# Nanobody mutants against a carboxypeptidase regulatory-like domain-containing protein

Target, from Actinomycetota: MRGARRRRRPRITLERQPDGAPKTGLFTEPVRVTRLEPLATEVVEAGRHRVAFQVEVKDAEGRRCSDLAVDARITGPERAATVQGATDMFGRVRIRMTGPAGDYTLEVLEVAAKGLAFDREAGPTTAAVTVPDS

Starting nanobody (both chains are numbered sequentially): QVQLVESGGGSVQAGGSLRLSCAASGSSFGLYQFGWYRQAPGKQRELVAAIAPGGGTDYADFVKGRFTISRDNAKNTVYLQMNSLKPEDTAVYYCKAERTGEEETSSRYKYWGQGTQVTVSS

The predicted pose of the binder on its target:
């Protein structure tokens, strides 16, 4: 899997990044997950909880990367789902699942945009939370 | 549904100041994050500044302390105070509102204003 991600994908200049460095297109620096954490869980009805994880993505210069597709697997007590979201103007995306109390995990599978490589080794790619029964 | 109307653009000499306003209509202003973007002729639209529902801010590196984004939740308005303006700040400035949906995917409700022209002469 991984070796291909380190191959020279050109860095896409997103709305959030100044275009100064890519004048020549020389910078193909990877993006990375810089933060991955569960958010506060909501009770949406008896026995049903809305669980959320937030993923933050930055480029090699620490700039926030908007409009990147993030593919993630979220696994809960009843099911697992592969979902896709896009990062917002702060470089963040929330992945949610509704289900019963229990253990939930999130795994970032891919971060994709034209010309950008995802360096999965440069930051967290998994997170977990246990939702208590009451 | 959110509608955004920018105002406050105009022509100014280098070193001058302008204050842009983005009036938002619709419900739930406090749930949205807002950003100012700019687009100069022949260039891609780029983020200038962003402000979160709780007031946290982020700025593009080229701002270098010259611009300040703020929001007034009572007036449903977002501002960009631009000081020490340079000719390279000449662009159409756009306001953008974003929030996540409540679905399992990270769907974005995204709205753009029509833009306001800023011209800075040397």

Every complex described here is a model, and every binding outcome is a prediction drawn from those models.

## CDR1 and CDR2 at the target's M89–F90 loop

The first mutant is G35→S + I51→R, with the starting design as parent. G35 in CDR1 grazes target M89, and I51 in CDR2 grazes target F90. Predicted binding gets much worse. The model cannot place the mutant reliably. Since neither old residue makes much contact, the added bulk or charge may disturb the nanobody's own structure.

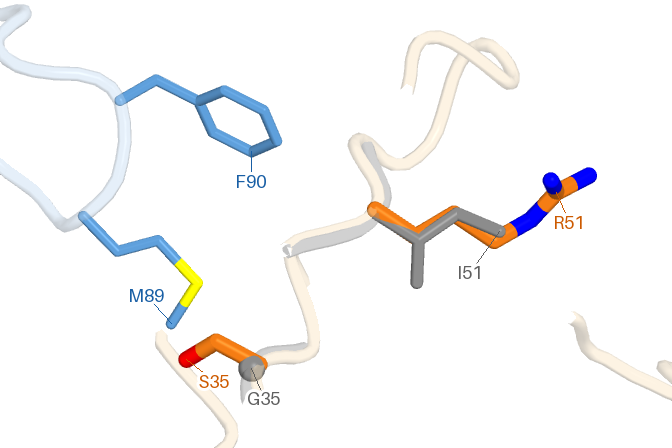
G35→S + I51→R laid onto the parent's pose near target M89 and F90, with old side chains gray, new ones orange and target residues blue. Dashes in these pictures mark polar contacts in a single prediction; the discussion ignores those that don't recur across predictions.

Next comes Q33→P + E102→P + T105→G. Q33 in CDR1 hydrogen-bonds to target D88 and rests against M89 and F90. In CDR3, E102 skims target R50 and R96, and T105 skims V83, Q84 and R94. Computationally, this mutant binds far less favorably than the parent, and no dependable pose emerges. Proline cannot supply glutamine's hydrogen bond and constrains the backbone, making Q33→P a plausible but unisolated cause.

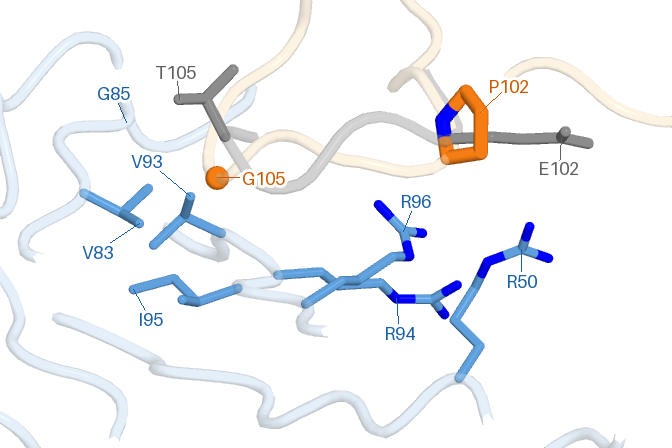
E102→P and T105→G with target R50, V83, G85 and V93–R96.

Q33→V + D58→Q changes the same glutamine along with a CDR2 aspartate that forms a salt bridge with target R64 and touches F90. When the pair is introduced, predicted binding is weakened, and the pose becomes uncertain. Valine has no polar group for target D88 and glutamine has no charge for R64, so either loss could matter.

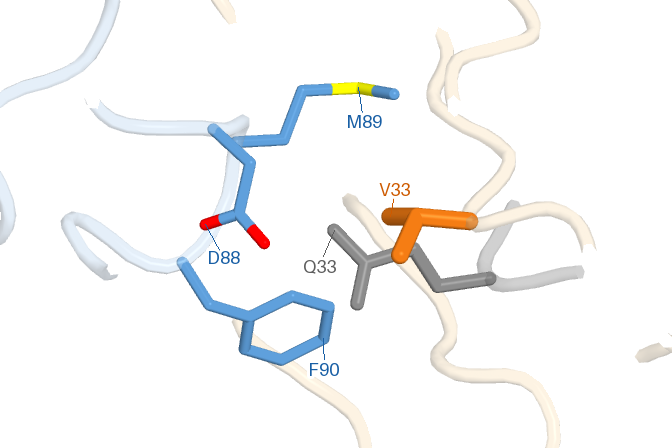
Q33→V with target D88, M89 and F90.

## CDR2 and CDR3 along the target's A86–F90 stretch

In A50→I + E102→W + R108→H, the CDR2 alanine lies against target M89 and F90, and E102 has only glancing contacts. R108 in CDR3 hydrogen-bonds to the backbone of target A86 and leans on D88. The mutant's affinity is estimated to be close to the parent's, and the parent is retained.

I50 keeps the alanine's partners, W102 meets target E42 and R50, and H108 preserves the A86 bond while covering A86–D88. Binder D58 loses its contact with F90, so gains and losses may cancel.

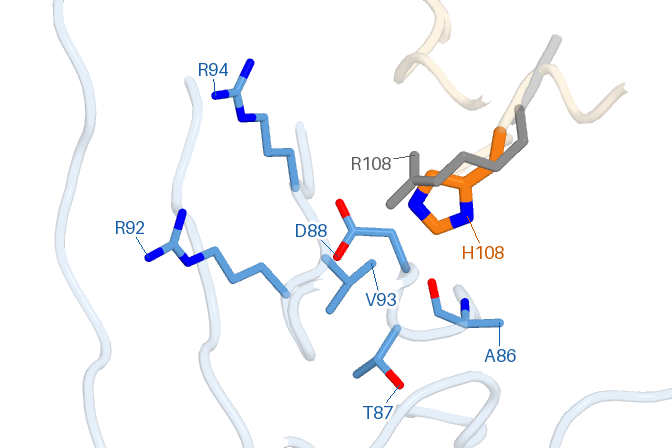
R108→H with target A86–D88 and R92–R94.

G35→D + A50→Q + D58→V alters three residues facing the target loop: G35 near M89, A50 against M89 and F90, and D58 paired with R64. Here, predicted binding gets much worse, with no trustworthy placement. Polar groups beside a hydrophobic patch and the removal of a salt-bridging acid are both plausible costs.

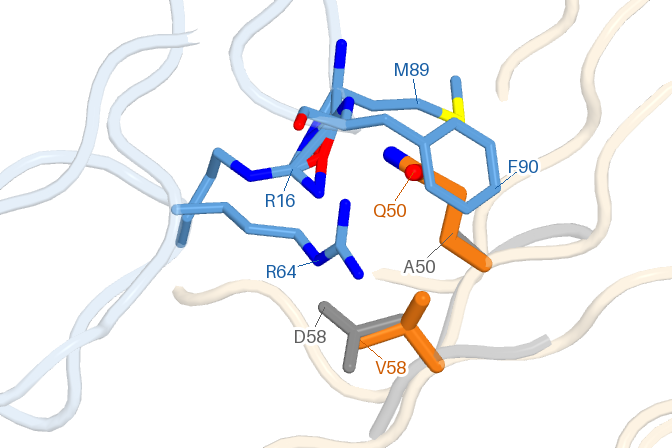
A50→Q and D58→V laid onto the parent's pose, with target R16, R64, M89 and F90.

A50→V + G101→D + R108→Y revisits the alanine on target M89 and F90 and the arginine bonded to A86. It also changes a CDR3 glycine whose backbone hydrogen-bonds to target R96. The mutant is computed to bind unfavorably compared with the parent.

The pose moves. V50 keeps its partners, D101 loses the R96 bond, and Y108 bonds to the backbone of target T87. Binder T105 gains contact with I95 and a bond to the R96 backbone, which apparently do not offset the rearrangement.

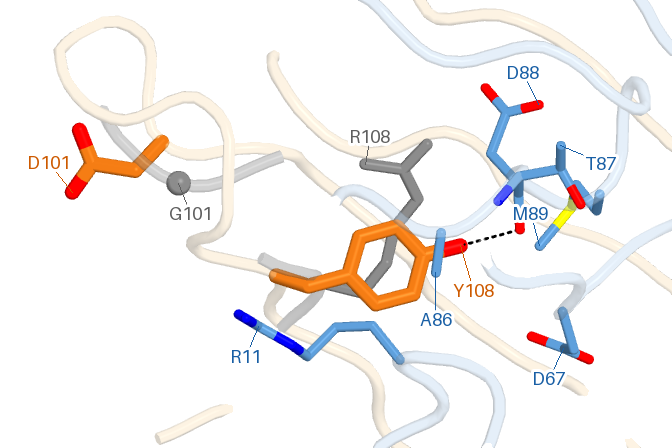
G101→D + R108→Y, with the old binder laid onto the new pose, near target R11, D67 and A86–M89.

## CDR3 beside target A86 and R96

R99→I + R108→T replaces two CDR3 arginines. R99 has no persistent partner, while R108 touches target A86 and D88. With these mutations, predicted binding is left essentially unchanged, and the parent stays. I99 also makes no lasting contact, and T108 only brushes A86. R108's hydrogen bond therefore seems dispensable in this parent.

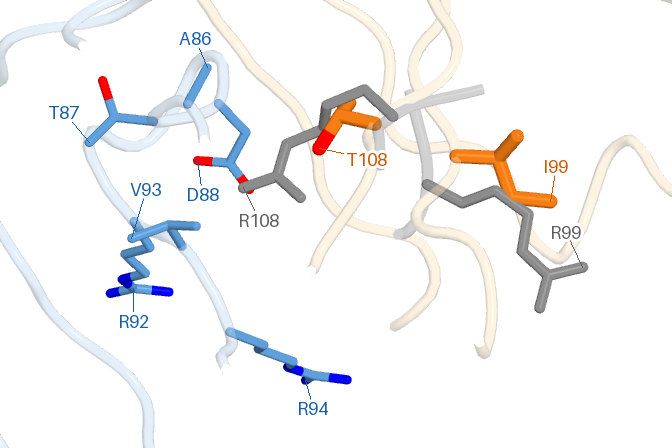
R99→I + R108→T with target A86–D88 and R92–R94.

In T100→S + G101→K, the threonine lightly touches target R94 and R96, and the glycine makes its backbone bond to R96. Affinity is estimated to be near the parent's, so neither mutation is kept. Both new residues merely graze R96, while binder Q33 settles against target D88. The bond from position 101 can apparently be lost at little cost.

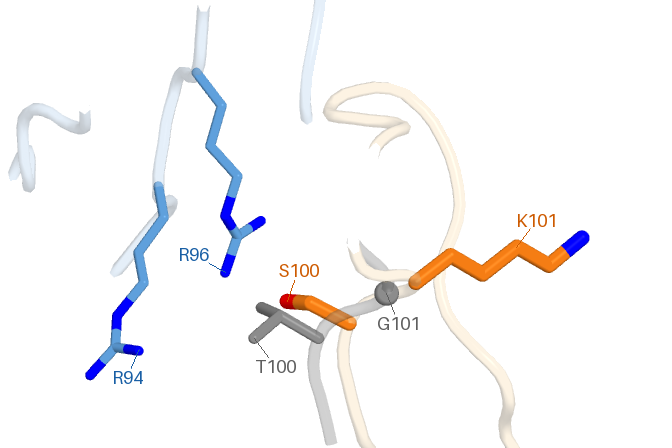
T100→S + G101→K with target R94 and R96.

## The three CDRs around target M89 and F90

G35→D + G56→E + S106→G involves only light contacts. G35 is near target M89, G56 in CDR2 is near F90, and S106 in CDR3 skims Q84–A86, V93 and R94. Predicted binding gets much worse, and the model finds no convincing pose. Lost contacts explain little here. Position 35 usually lies within the nanobody's β-sheet, where an aspartate may be poorly accommodated.

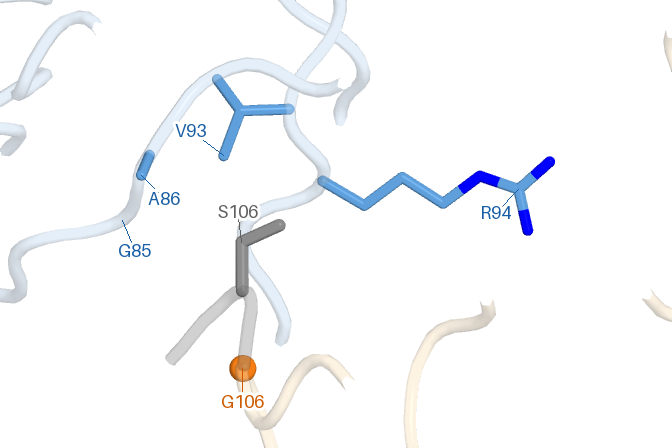
S106→G laid onto the parent's pose, with target G85, A86, V93 and R94.

A50→L + D58→E lengthens both the side chain on target M89 and F90 and the acid paired with R64. Computationally, the mutant binds less favorably than the parent.

L50 now also reaches R64, and E58 forms salt bridges with both R64 and R92, but the pose shifts. The longer side chains may displace the binder, in which case reach matters here as well as charge.

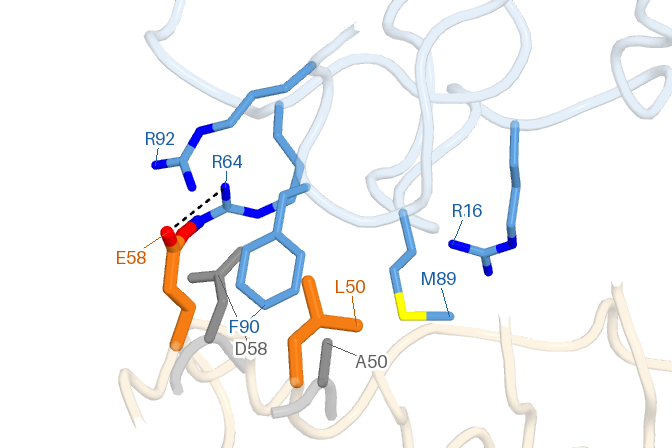
A50→L + D58→E with target R16, R64, M89, F90 and R92.

F34→G + R108→F changes a CDR1 residue at the edge of target M89 and the arginine on A86 and D88. When these are introduced, modeled binding is weakened. G34 still grazes M89, and F108 lies across A86–D88 without a hydrogen bond. The threonine mutant tolerated losing that bond, so likelier causes are the ring's bulk or the removal of F34, which probably supports the nanobody's core.

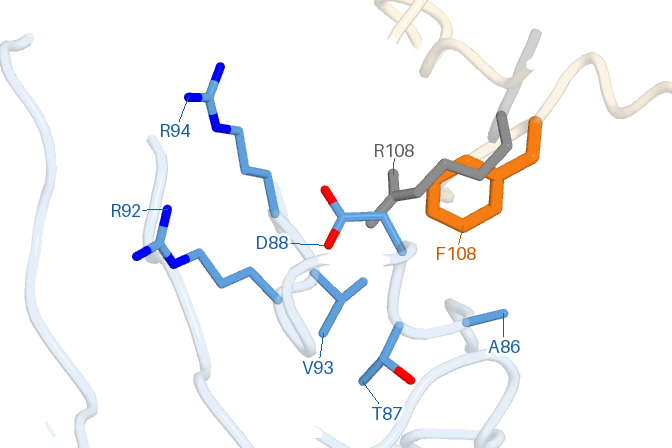
R108→F with target A86–D88 and R92–R94.

F34→Y + A50→M + D58→N again changes the residues beside target M89, against M89 and F90, and paired with R64. Affinity is estimated to be far lower than the parent's, and the binding pose is unresolved. Asparagine keeps aspartate's shape without its charge, so a lost salt bridge is one candidate. Crowding from the other two mutations is another.

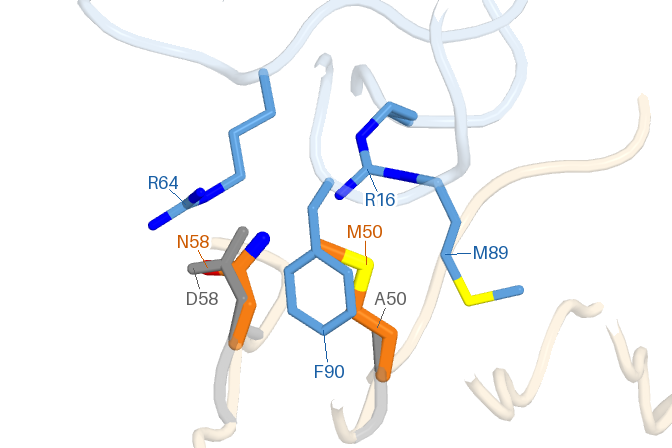
A50→M and D58→N laid onto the parent's pose, with target R16, R64, M89 and F90.

G35→P + G101→L replaces the glycine near target M89 and the one bonded to R96. Predicted binding gets much worse, with no reliable pose. Position 101 has accepted a large lysine, which points toward the proline, a poor fit for a β-strand. Serine, aspartate and proline at 35 all accompany large predicted losses, though none is tested alone.

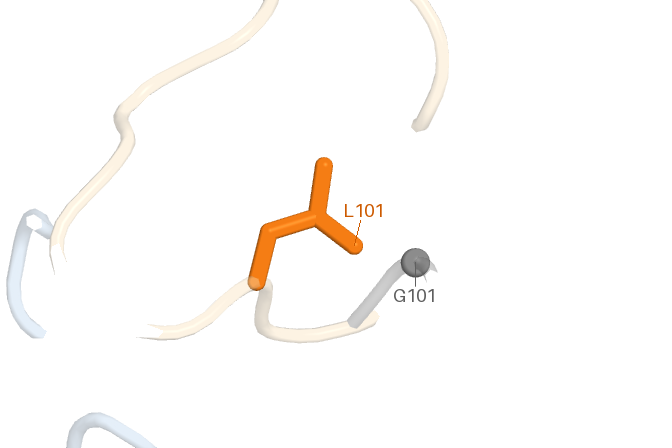
G101→L laid onto the parent's pose, with no target residue close enough to draw.

## CDR3 along the target's V93–T98 strand

T105→G + S106→A trims two neighboring side chains. T105 lightly touches target V83, Q84 and R94, while S106 skims Q84–A86, V93 and R94. Computationally, the mutant binds far more favorably than the parent, and it becomes the new parent.

G105 forms a backbone-to-backbone hydrogen bond with target R96, a role previously held by binder E104, which now bonds to the T98 backbone. A106 brushes V83–G85 and V93–I95, and binder T100 comes to rest on R94. Smaller, less polar residues may let CDR3 lie more snugly along the strand. Neither mutation is isolated, and T105→G also appeared in the poorly ranked mutant containing Q33→P.

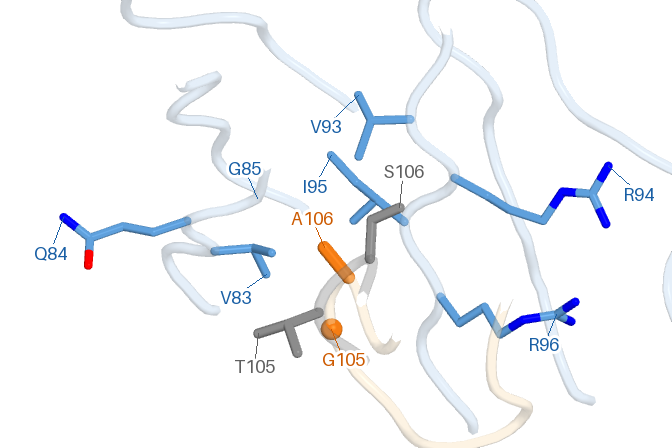
T105→G + S106→A with target V83–G85 and V93–R96.

T100→S + E102→P + E104→D is made on this new parent. T100 rests on target R94, and E102 grazes R50 and R96. E104 forms a salt bridge with R79, touches M97 and bonds to the T98 backbone. With all three introduced, predicted binding is improved, and this mutant takes over as parent.

S100 adds a hydrogen bond to R96, and the P102 backbone bonds to R50. D104 keeps the glutamate's interactions and adds packing and another hydrogen bond with T98. The shorter acid may fit more closely while proline steadies the loop. T100→S and E102→P each appeared earlier in mutants with no predicted gain, so the accompanying mutations probably matter.

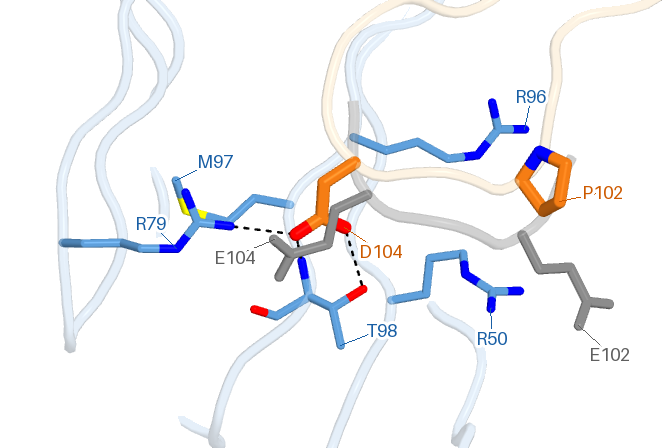
E102→P and E104→D with target R50, R79 and R96–T98.

S100→P + D104→L + R108→Y replaces three polar residues. S100 contacts target R94 and R96, and D104 engages R79, M97 and T98. In this parent, R108 forms a salt bridge with D67, bonds to the A86 and T87 backbones and touches D88. Affinity is estimated to be far below that of the parent, which is retained.

The binder changes position. P100 only grazes the two arginines, L104 lies against A81 and M97, and Y108 meets D88 and V93 and bonds to the R94 backbone. Binder L47 picks up target R64. These contacts probably cannot replace two salt bridges and several hydrogen bonds.

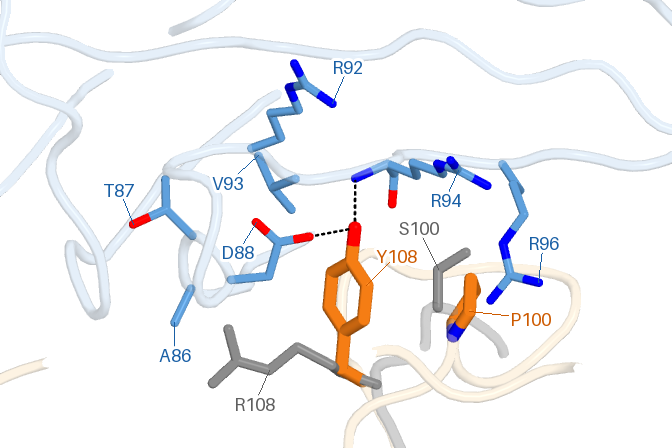
S100→P and R108→Y with target A86–D88, R92–R94 and R96.

G101→S + D104→R changes the glycine bonded to target R96 and the acid that engages R79, M97 and T98. Predicted binding gets much worse, so the parent stays.

S101 keeps the backbone bond, but R104 brings positive charge close to R79 and loses the aspartate's contacts. The pose shifts, and binder S100 leaves target R94. The charge reversal is the likeliest cause, consistent with the leucine mutant, which also lacks this acid.

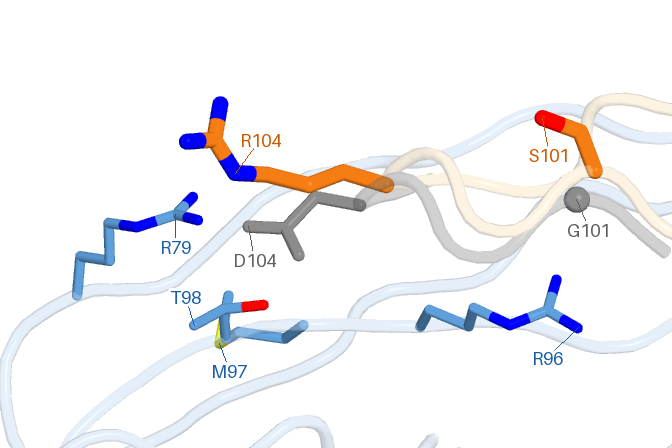
G101→S + D104→R with target R79 and R96–T98.

## The whole interface

The best design carries T100→S + E102→P + E104→D + T105→G + S106→A, all in CDR3. It is predicted to bind far better than the starting nanobody, with a confidently modeled interface.

Its sequence: QVQLVESGGGSVQAGGSLRLSCAASGSSFGLYQFGWYRQAPGKQRELVAAIAPGGGTDYADFVKGRFTISRDNAKNTVYLQMNSLKPEDTAVYYCKAERSGPEDGASRYKYWGQGTQVTVSS

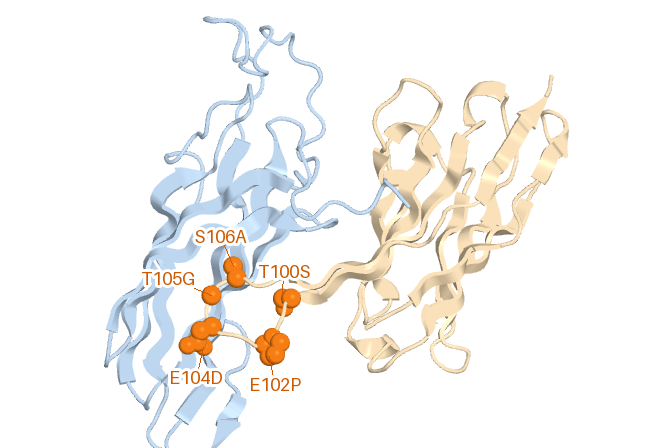
The whole complex, with the target pale blue, the binder pale orange and side chains that differ from the start as orange spheres.

Because every mutant combines mutations, preferences at single positions are inferences. At the target's M89–F90 loop, the predictions favor keeping the original surface. Binder Q33, A50, A52, K96 and E98 surround these two hydrophobic side chains, and Q33 also bonds to target D88. Binder D58 and framework D61 supply acids for target R64 and R63. Alanine is a sound choice at 50, where only isoleucine appears in a mutant that matches its parent.

Along the target's V93–T98 strand, the predictions favor a compact CDR3. That means glycine and alanine at 105 and 106 for close backbone pairing, serine at 100 for target R96, proline at 102 beside R50, and a short acid at 104 for R79 and T98. Arginine at 108 reaches target D67 and the A86–T87 backbone, although histidine and threonine are tolerated in the starting design.

The predictions weigh against replacing binder Q33, F34, G35 or D58, placing phenylalanine or tyrosine at 108, and putting a hydrophobic or positively charged side chain at 104.